# Side-chain changes in a nanobody against an Arm DNA-binding domain-containing protein

The binder covers a largely hydrophobic surface where a helix meets neighbouring strands, with acidic side chains along its edge. This surface belongs to an Arm DNA-binding domain-containing protein from Muribaculaceae. Every structure here is computed, and every verdict on binding comes from a predicted interface score rather than a measurement.

Target sequence: MSKSTLKIRFFLRRNHVYADGTCCIMTRITINGENTNFSSKLNVNPKLWDTKQGKVSGKSKVATELNGLMSDMESSIRQMYFDSTTVRDSRYSLKK

Starting nanobody: QVKLEESGGGSVQAGGSLRLSCAASGHISSNAVMGWFRQVPGKEREGVARILTTIGFTWYADSVRDRFTISQDNAKNTVYLQMNSLKLEDTAIYYCTLNEKYYGPSALKNAVWGQGTQVTVSS

Predicted complex (target, then binder):
């Protein structure tokens, strides 16, 4: 019996830089191998981005606030995905 | 603090459609989860649909999947529930909810609830 898998990753959209020098942080949600990308509506200076960890580097106020928001977002996605009414069934919706 | 105002309820024949709206006023965090619960008198409230307002990730109860669609207008802090192919068992009071953080053991305790709007489906 196979189980549903859920992966959540954050990455920068580096091919578009805003006028203030920041890039959009993207959220990639993968369910059973299928990817969907969402804008997190968060922006960061790309020099501060740790690609390996998928988070803002350092301990500045900016880093703490953005990483906190990304952590909250990830936690909410996991809770919604694993709510008791959805865990027994792989019929999840990623519709916009 | 945050207040929710539902609208769009009413009576409709089975097979018909209704659209519920929920406008949030006050300060809303960027990671709010908004959604809908429903309650049949004498029974516990059950989740219907949820949306993570930052990214638009959605969840639906199995009983409404493919018939109901949750959507949002972030400029108005408003979520919508489009209810199609309505059945008699969809009759309930529908409550809009908002959670600033939708995880952990306190998620439902910290929800903001609307006053509810009646949806009645008749044959």
């Amino acid at each position: 019996m196979s189980k549903s898998t859920l992966k959540i990753r954050f990455f920068l959209r580096r091919n578009h830089v805003y006028a203030d020098g920041t890039c959009c942080i993207m959220t990639r949600i993968t369910i059973n191998g299928e990817n969907t990308n969402f804008s997190s509506k968060l922006n960061v200076n790309p020099k501060l981005w740790d690609t390996k960890q998928g988070k803002v580097s350092g301990k500045s106020k900016v880093a703490t606030e953005l990483n906190g928001l990304m952590s909250d977002m990830e936690s909410s996605i996991r809770q919604m995905y694993f709510d008791s009414t959805t865990v027994r069934d792989s019929r999840y919706s990623l519709k916009k | 603090q945050v207040k929710l105002e539902e609208s769009g309820g009413g009576s409709v024949q089975a097979g018909g459609s209704l659209r519920l709206s929920c406008a949030a006023s006050g300060h809303i965090s960027s990671n709010a989860v908004m959604g809908w619960f429903r309650q049949v008198p004498g029974k516990e409230r059950e989740g219907v649909a949820r949306i993570l307002t930052t990214i638009g990730f959605t969840w639906y109860a199995d009983s409404v999947r493919d018939r109901f669609t949750i959507s949002q207008d972030n400029a108005k802090n408003t979520v919508y529930l489009q209810m199609n192919s309505l059945k008699l068992e969809d009759t309930a009071i529908y409550y809009c909810t908002l959670n600033e953080k939708y995880y952990g053991p306190s998620a439902l305790k910290n929800a903001v609830w609307g006053q509810g709007t009646q949806v009645t489906v008749s044959s």

Numbering is sequential along each chain, not by an antibody scheme. Initially, binder L52, I55, F57 and W59 in CDR2 cover target residues including F38, M73, I77 and M80, while the CDR3 tyrosines Y102 and Y103 hydrogen-bond to target D83 and D72. Each variant is compared with the working design, the best so far, and its changes are kept only if it ranks better.

## I55V and Y102K

With I55V in CDR2 and Y102K in CDR3, the variant ranks worse. The shorter valine gains target S40 but loses I77. Lysine only grazes target Q79, giving up the tyrosine's hydrogen bonds to S76 and D83, and the binder shifts. Either change could be responsible.

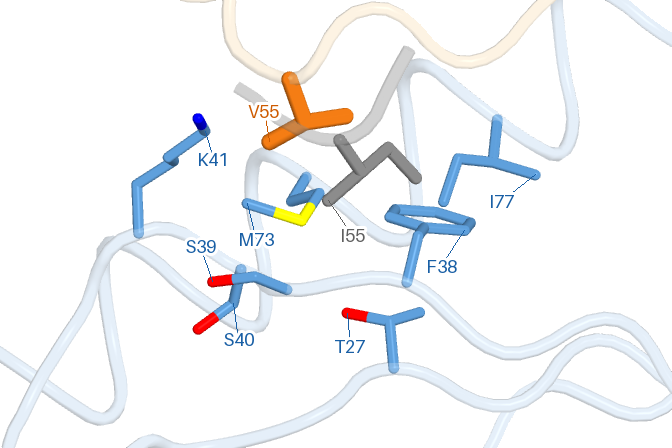
I55V near target F38, M73 and I77, with the old side chain gray, the new one orange and target residues blue. Only one of the repeated predictions is pictured each time, with dashes for its possible hydrogen bonds; the description keeps to bonds found in a majority of the models.

## F57Y and K109A

F57Y in CDR2 and K109A in CDR3 give a better predicted binder, which becomes the working design. Tyrosine keeps the ring's contacts with target I29, I77 and M80 and adds F38. Alanine brushes target L94, where lysine had no stable partner. Wider hydrophobic coverage may help, but the two effects cannot be separated.

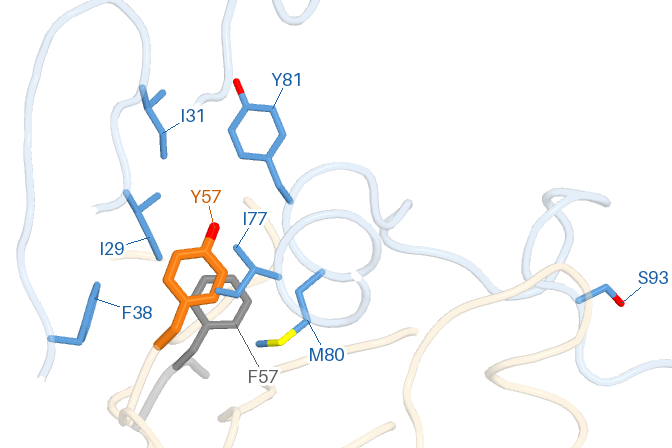
F57Y among target I29, F38, I77 and M80.

## T54I

The modelled interaction gets stronger with T54I in CDR2, and the change is kept. A backbone hydrogen bond to target K41 gives way to contacts with L42 and M73, nonpolar partners that probably suit isoleucine better than threonine. Binder I55 also reaches target T27, and framework N74 meets target K41.

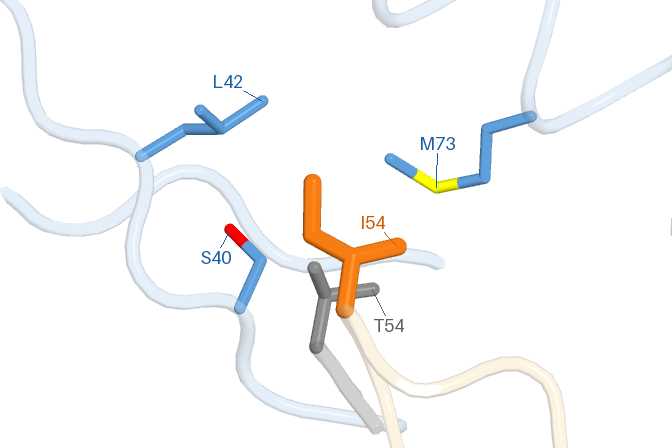
T54I beside target S40, L42 and M73.

## Y57F and A109E

Combining Y57F with A109E leaves the ranking about the same. Phenylalanine touches the same target residues as tyrosine, suggesting that the hydroxyl is dispensable. Glutamate forms a salt bridge with target R91 but lies near D89, so attraction and repulsion may cancel. Neither change is kept.

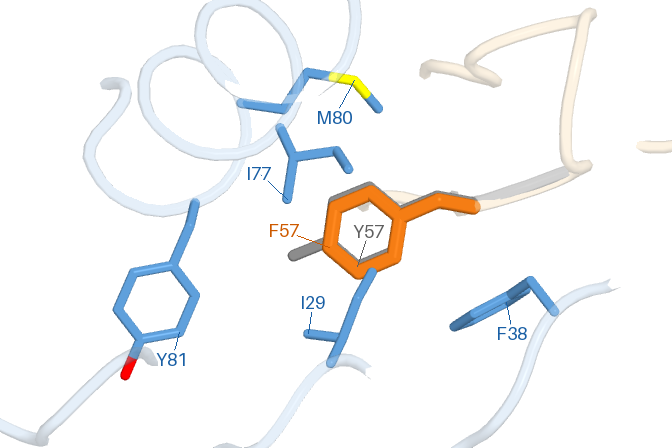
Y57F among target I29, F38, I77 and M80.

## N31L, T58R and L108P

N31L in CDR1, T58R in CDR2 and L108P in CDR3 make a far poorer predicted binder. No reliable placement emerges, so the new contacts are unknown. Leucine cannot reproduce the asparagine's hydrogen bond to the target L69 backbone, arginine adds bulk near target M80, and proline constrains a segment that touched target R91 and Y92.

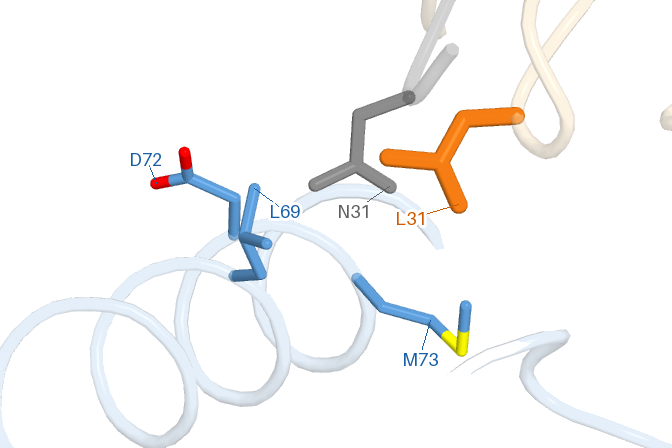
N31L near target L69, D72 and M73.

## N31F, R50K and L108Y

The variant with N31F, R50K in CDR2 and L108Y is far inferior by the score. Phenylalanine touches target L69 and M73 without the asparagine's hydrogen bond. Lysine leaves target Y92 for M80 and a salt bridge with D83, while tyrosine trades R91 and Y92 for L94. The binder moves and loses CDR2 contacts, which may outweigh the salt bridge.

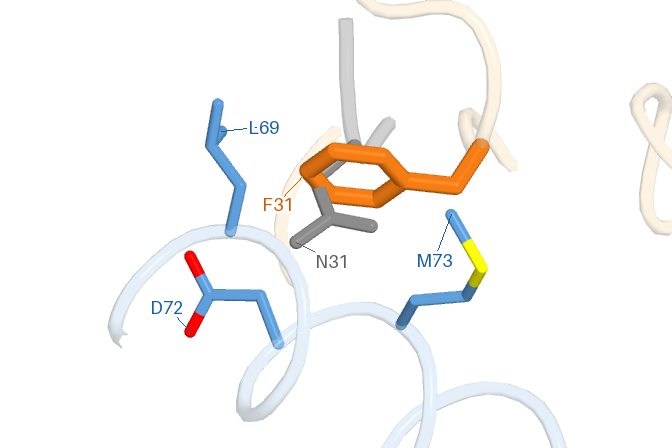
N31F near target L69, D72 and M73.

## Y103K

With Y103K alone, the modelled interaction gets much weaker. Tyrosine lay against target D72 and S75 and hydrogen-bonded to D72, whereas lysine finds no lasting contact despite the nearby acid. Binder I54 also loses target L42. The ring seems to provide a fit that charge cannot replace.

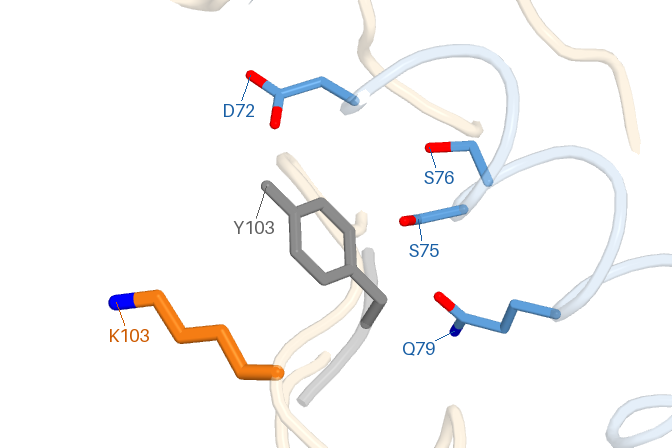
Y103K beside target D72, S75, S76 and Q79.

## A107S

A107S in CDR3 ranks far worse. Neither residue holds a contact with the target, yet the binder shifts and its I54, I55 and W59 lose target L42, T27 and M80, respectively. Local contacts do not explain this; an effect on loop shape is possible.

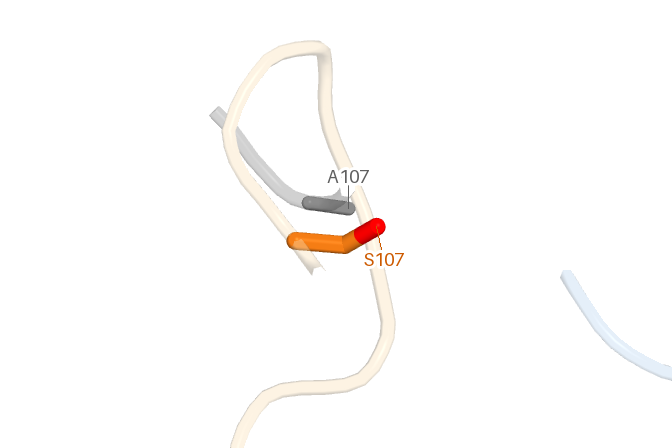
A107S, with no target residue close enough to be drawn.

## Y102V, Y103R and L108D

Together, Y102V, Y103R and L108D yield a much poorer predicted binder. Valine touches only target S76, abandoning the tyrosine's contacts with Q79, M80, D83 and Y92. Arginine forms a salt bridge with target D72, and aspartate loses the leucine's contacts. The new charge pair apparently cannot offset these losses.

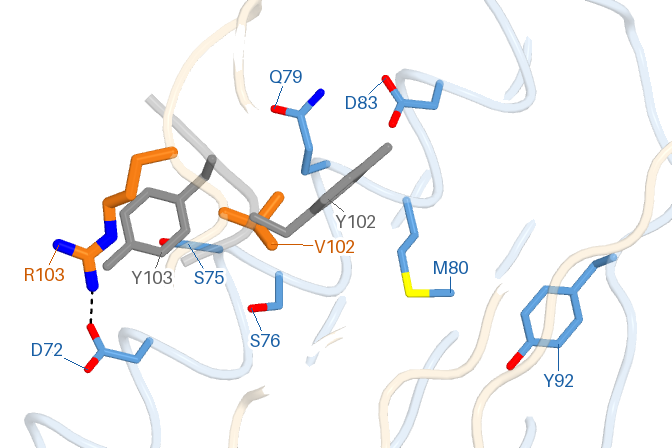
Y102V and Y103R near target D72, S76, M80 and D83.

## R50Y and G56L

R50Y and G56L, both in CDR2, rank far worse. The complex is too uncertain to assign contacts. Previously, arginine touched target Y92 and glycine skimmed F38. Leucine might crowd that surface or strain the loop, but the effect of R50Y cannot be excluded.

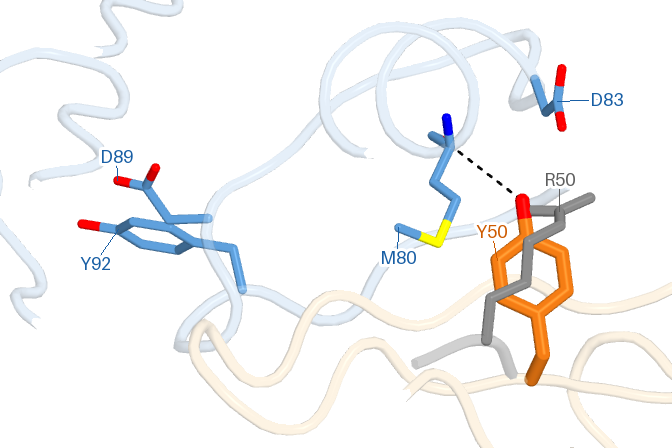
R50Y near target M80, D83 and Y92.

## I54F and Y102I

The I54F and Y102I pair is far inferior by the score. Again, the model finds no dependable arrangement. Phenylalanine may be too bulky beside target L42 and M73, and isoleucine lacks the hydroxyl that tyrosine offers target D83.

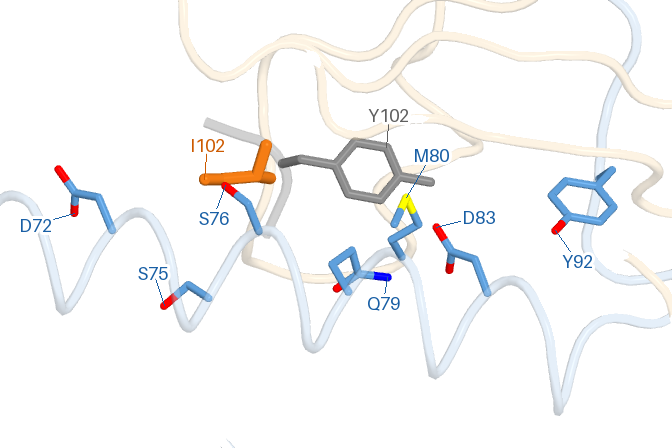
Y102I near target Q79, M80, D83 and Y92.

## L108R

With L108R, the modelled interaction is essentially unchanged. Contacts with target R91 and Y92 are exchanged for a salt bridge with D83, apparently an even trade. The working design retains leucine.

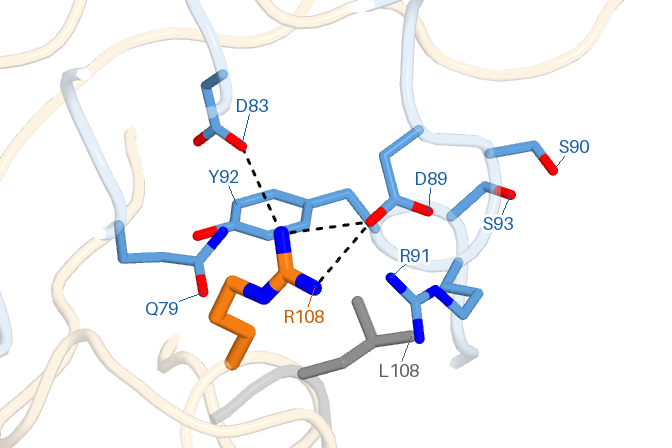
L108R near target D83, R91 and Y92.

## Y102L and Y103R

When Y102L accompanies Y103R, the modelled interaction gets far weaker. Leucine reaches only target S76, and arginine pairs with D72. The binder shifts, and its N31 loses the hydrogen bond to target L69. An aliphatic side chain and a charge again seem poor substitutes for the tyrosines.

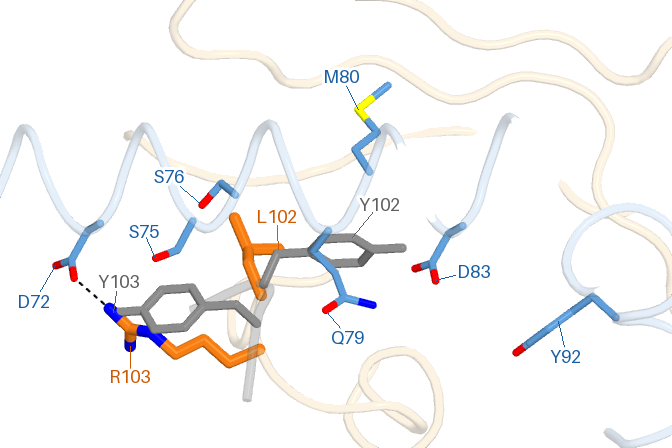
Y102L and Y103R near target D72, S76, M80 and D83.

## I54L, I55A and Y102Q

I54L, I55A and Y102Q produce a poorer predicted binder. Leucine meets target K41 instead of L42 and M73. Alanine gains a backbone hydrogen bond to K41 but loses T27, M73 and I77, while glutamine hydrogen-bonds to S76 rather than D83 and Y92. In the shifted complex, these polar links probably fail to replace the lost hydrophobic contact.

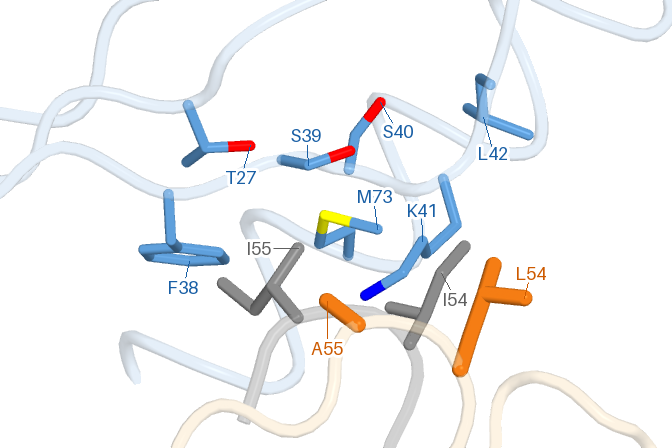
I55A and I54L beside target F38, K41, L42 and M73.

## S30R, E100P and A109S

S30R in CDR1, with E100P and A109S in CDR3, is superior by the score and becomes the working design. Arginine rests against target L69, which serine scarcely reached, and binder Y103 gains target S76. Positions 100 and 109 have no persistent target contact before or after. Proline may steady the loop, but no single change can be credited.

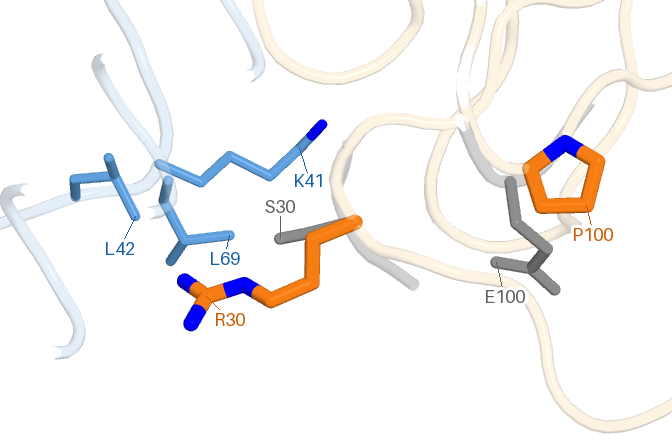
S30R and E100P, shown with target K41, L42 and L69.

## L52V

L52V in CDR2 ranks much worse. Leucine spans target S76, I77 and M80, whereas valine retains only M80. The binder shifts and its Y102 no longer lies against target D83, suggesting that leucine's extra reach helps seat both loops.

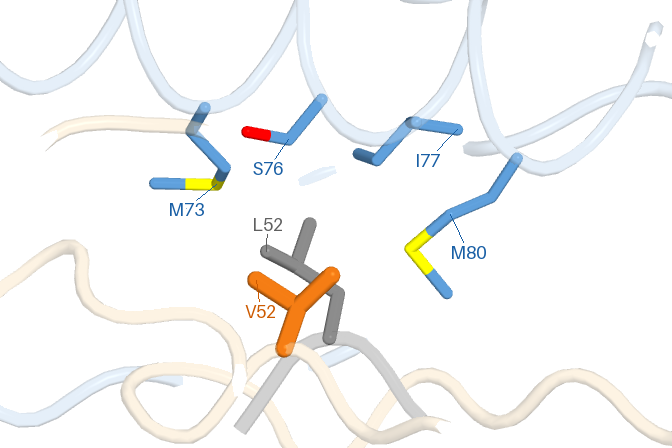
L52V facing target S76, I77 and M80.

## I51T, N99D and S109G

The modelled interaction gets weaker with I51T in CDR2 and N99D and S109G in CDR3. Position 51 still only skims target M80, and the other two remain without steady partners. The effect is probably indirect: the binder moves, separating its L52 from target M80 and its I55 from target M73.

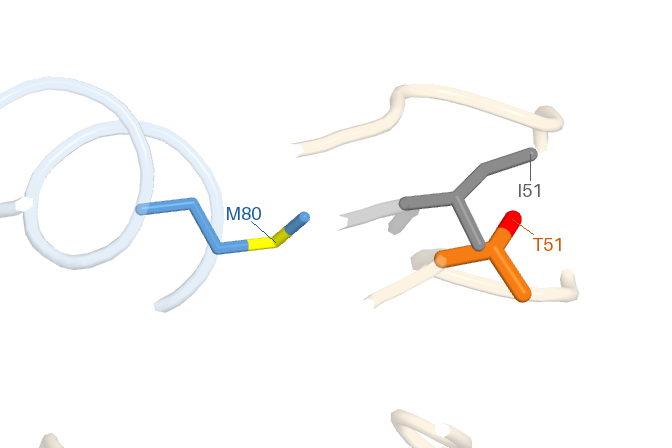
I51T near target M80.

## I55L and T97P

I55L with T97P, at the base of CDR3, is a far poorer predicted binder. No credible binding arrangement is found. Leucine's different branching may disrupt the isoleucine's fit against target F38, M73 and I77. Alternatively, proline may distort the support for CDR3, although the threonine had no lasting target contact.

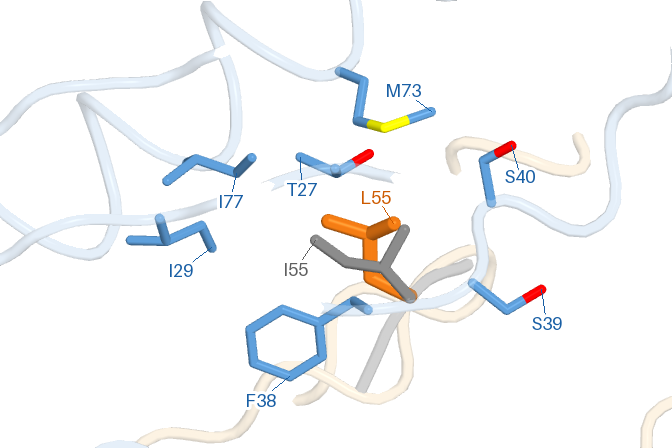
I55L among target T27, F38, M73 and I77.

## The final design and what the target favors

The best design carries S30R, T54I, F57Y, E100P and K109S relative to the start. It ranks far better than the starting nanobody, and its predicted interface is confident.

Final nanobody: QVKLEESGGGSVQAGGSLRLSCAASGHISRNAVMGWFRQVPGKEREGVARILTIIGYTWYADSVRDRFTISQDNAKNTVYLQMNSLKLEDTAIYYCTLNPKYYGPSALSNAVWGQGTQVTVSS

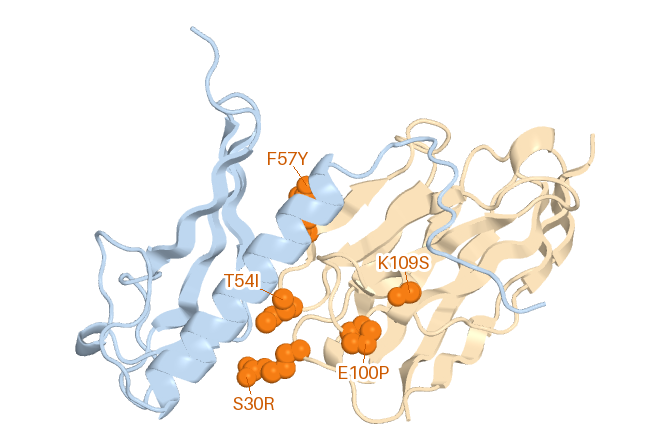
The final complex, with the target pale blue, the binder pale orange and side chains that differ from the start as orange spheres.

The predictions favor close hydrophobic coverage of target F38, L42, M73, I77 and M80 by CDR2. Single changes support leucine at binder position 52 and isoleucine at 54. Isoleucine at 55 and an aromatic ring at 57 also fit, though they are examined only in combinations.

Along the helix, the predictions favor binder tyrosines at 102 and 103, which combine broad contact with hydrogen bonds to target D83 and D72. The evidence is direct for 103, while 102 always changes alongside other positions. At the rim, binder N31 hydrogen-bonds to the target L69 backbone, R30 rests against L69, and R50 forms a salt bridge with target D83.

The modelled results argue against shortening the CDR2 hydrophobic side chains or trading the tyrosines for charges, and no variant with a new salt bridge at its changed position ranks better. They also discourage treating noncontacting positions as free to vary, since even serine in place of binder A107 greatly weakens the predicted interaction.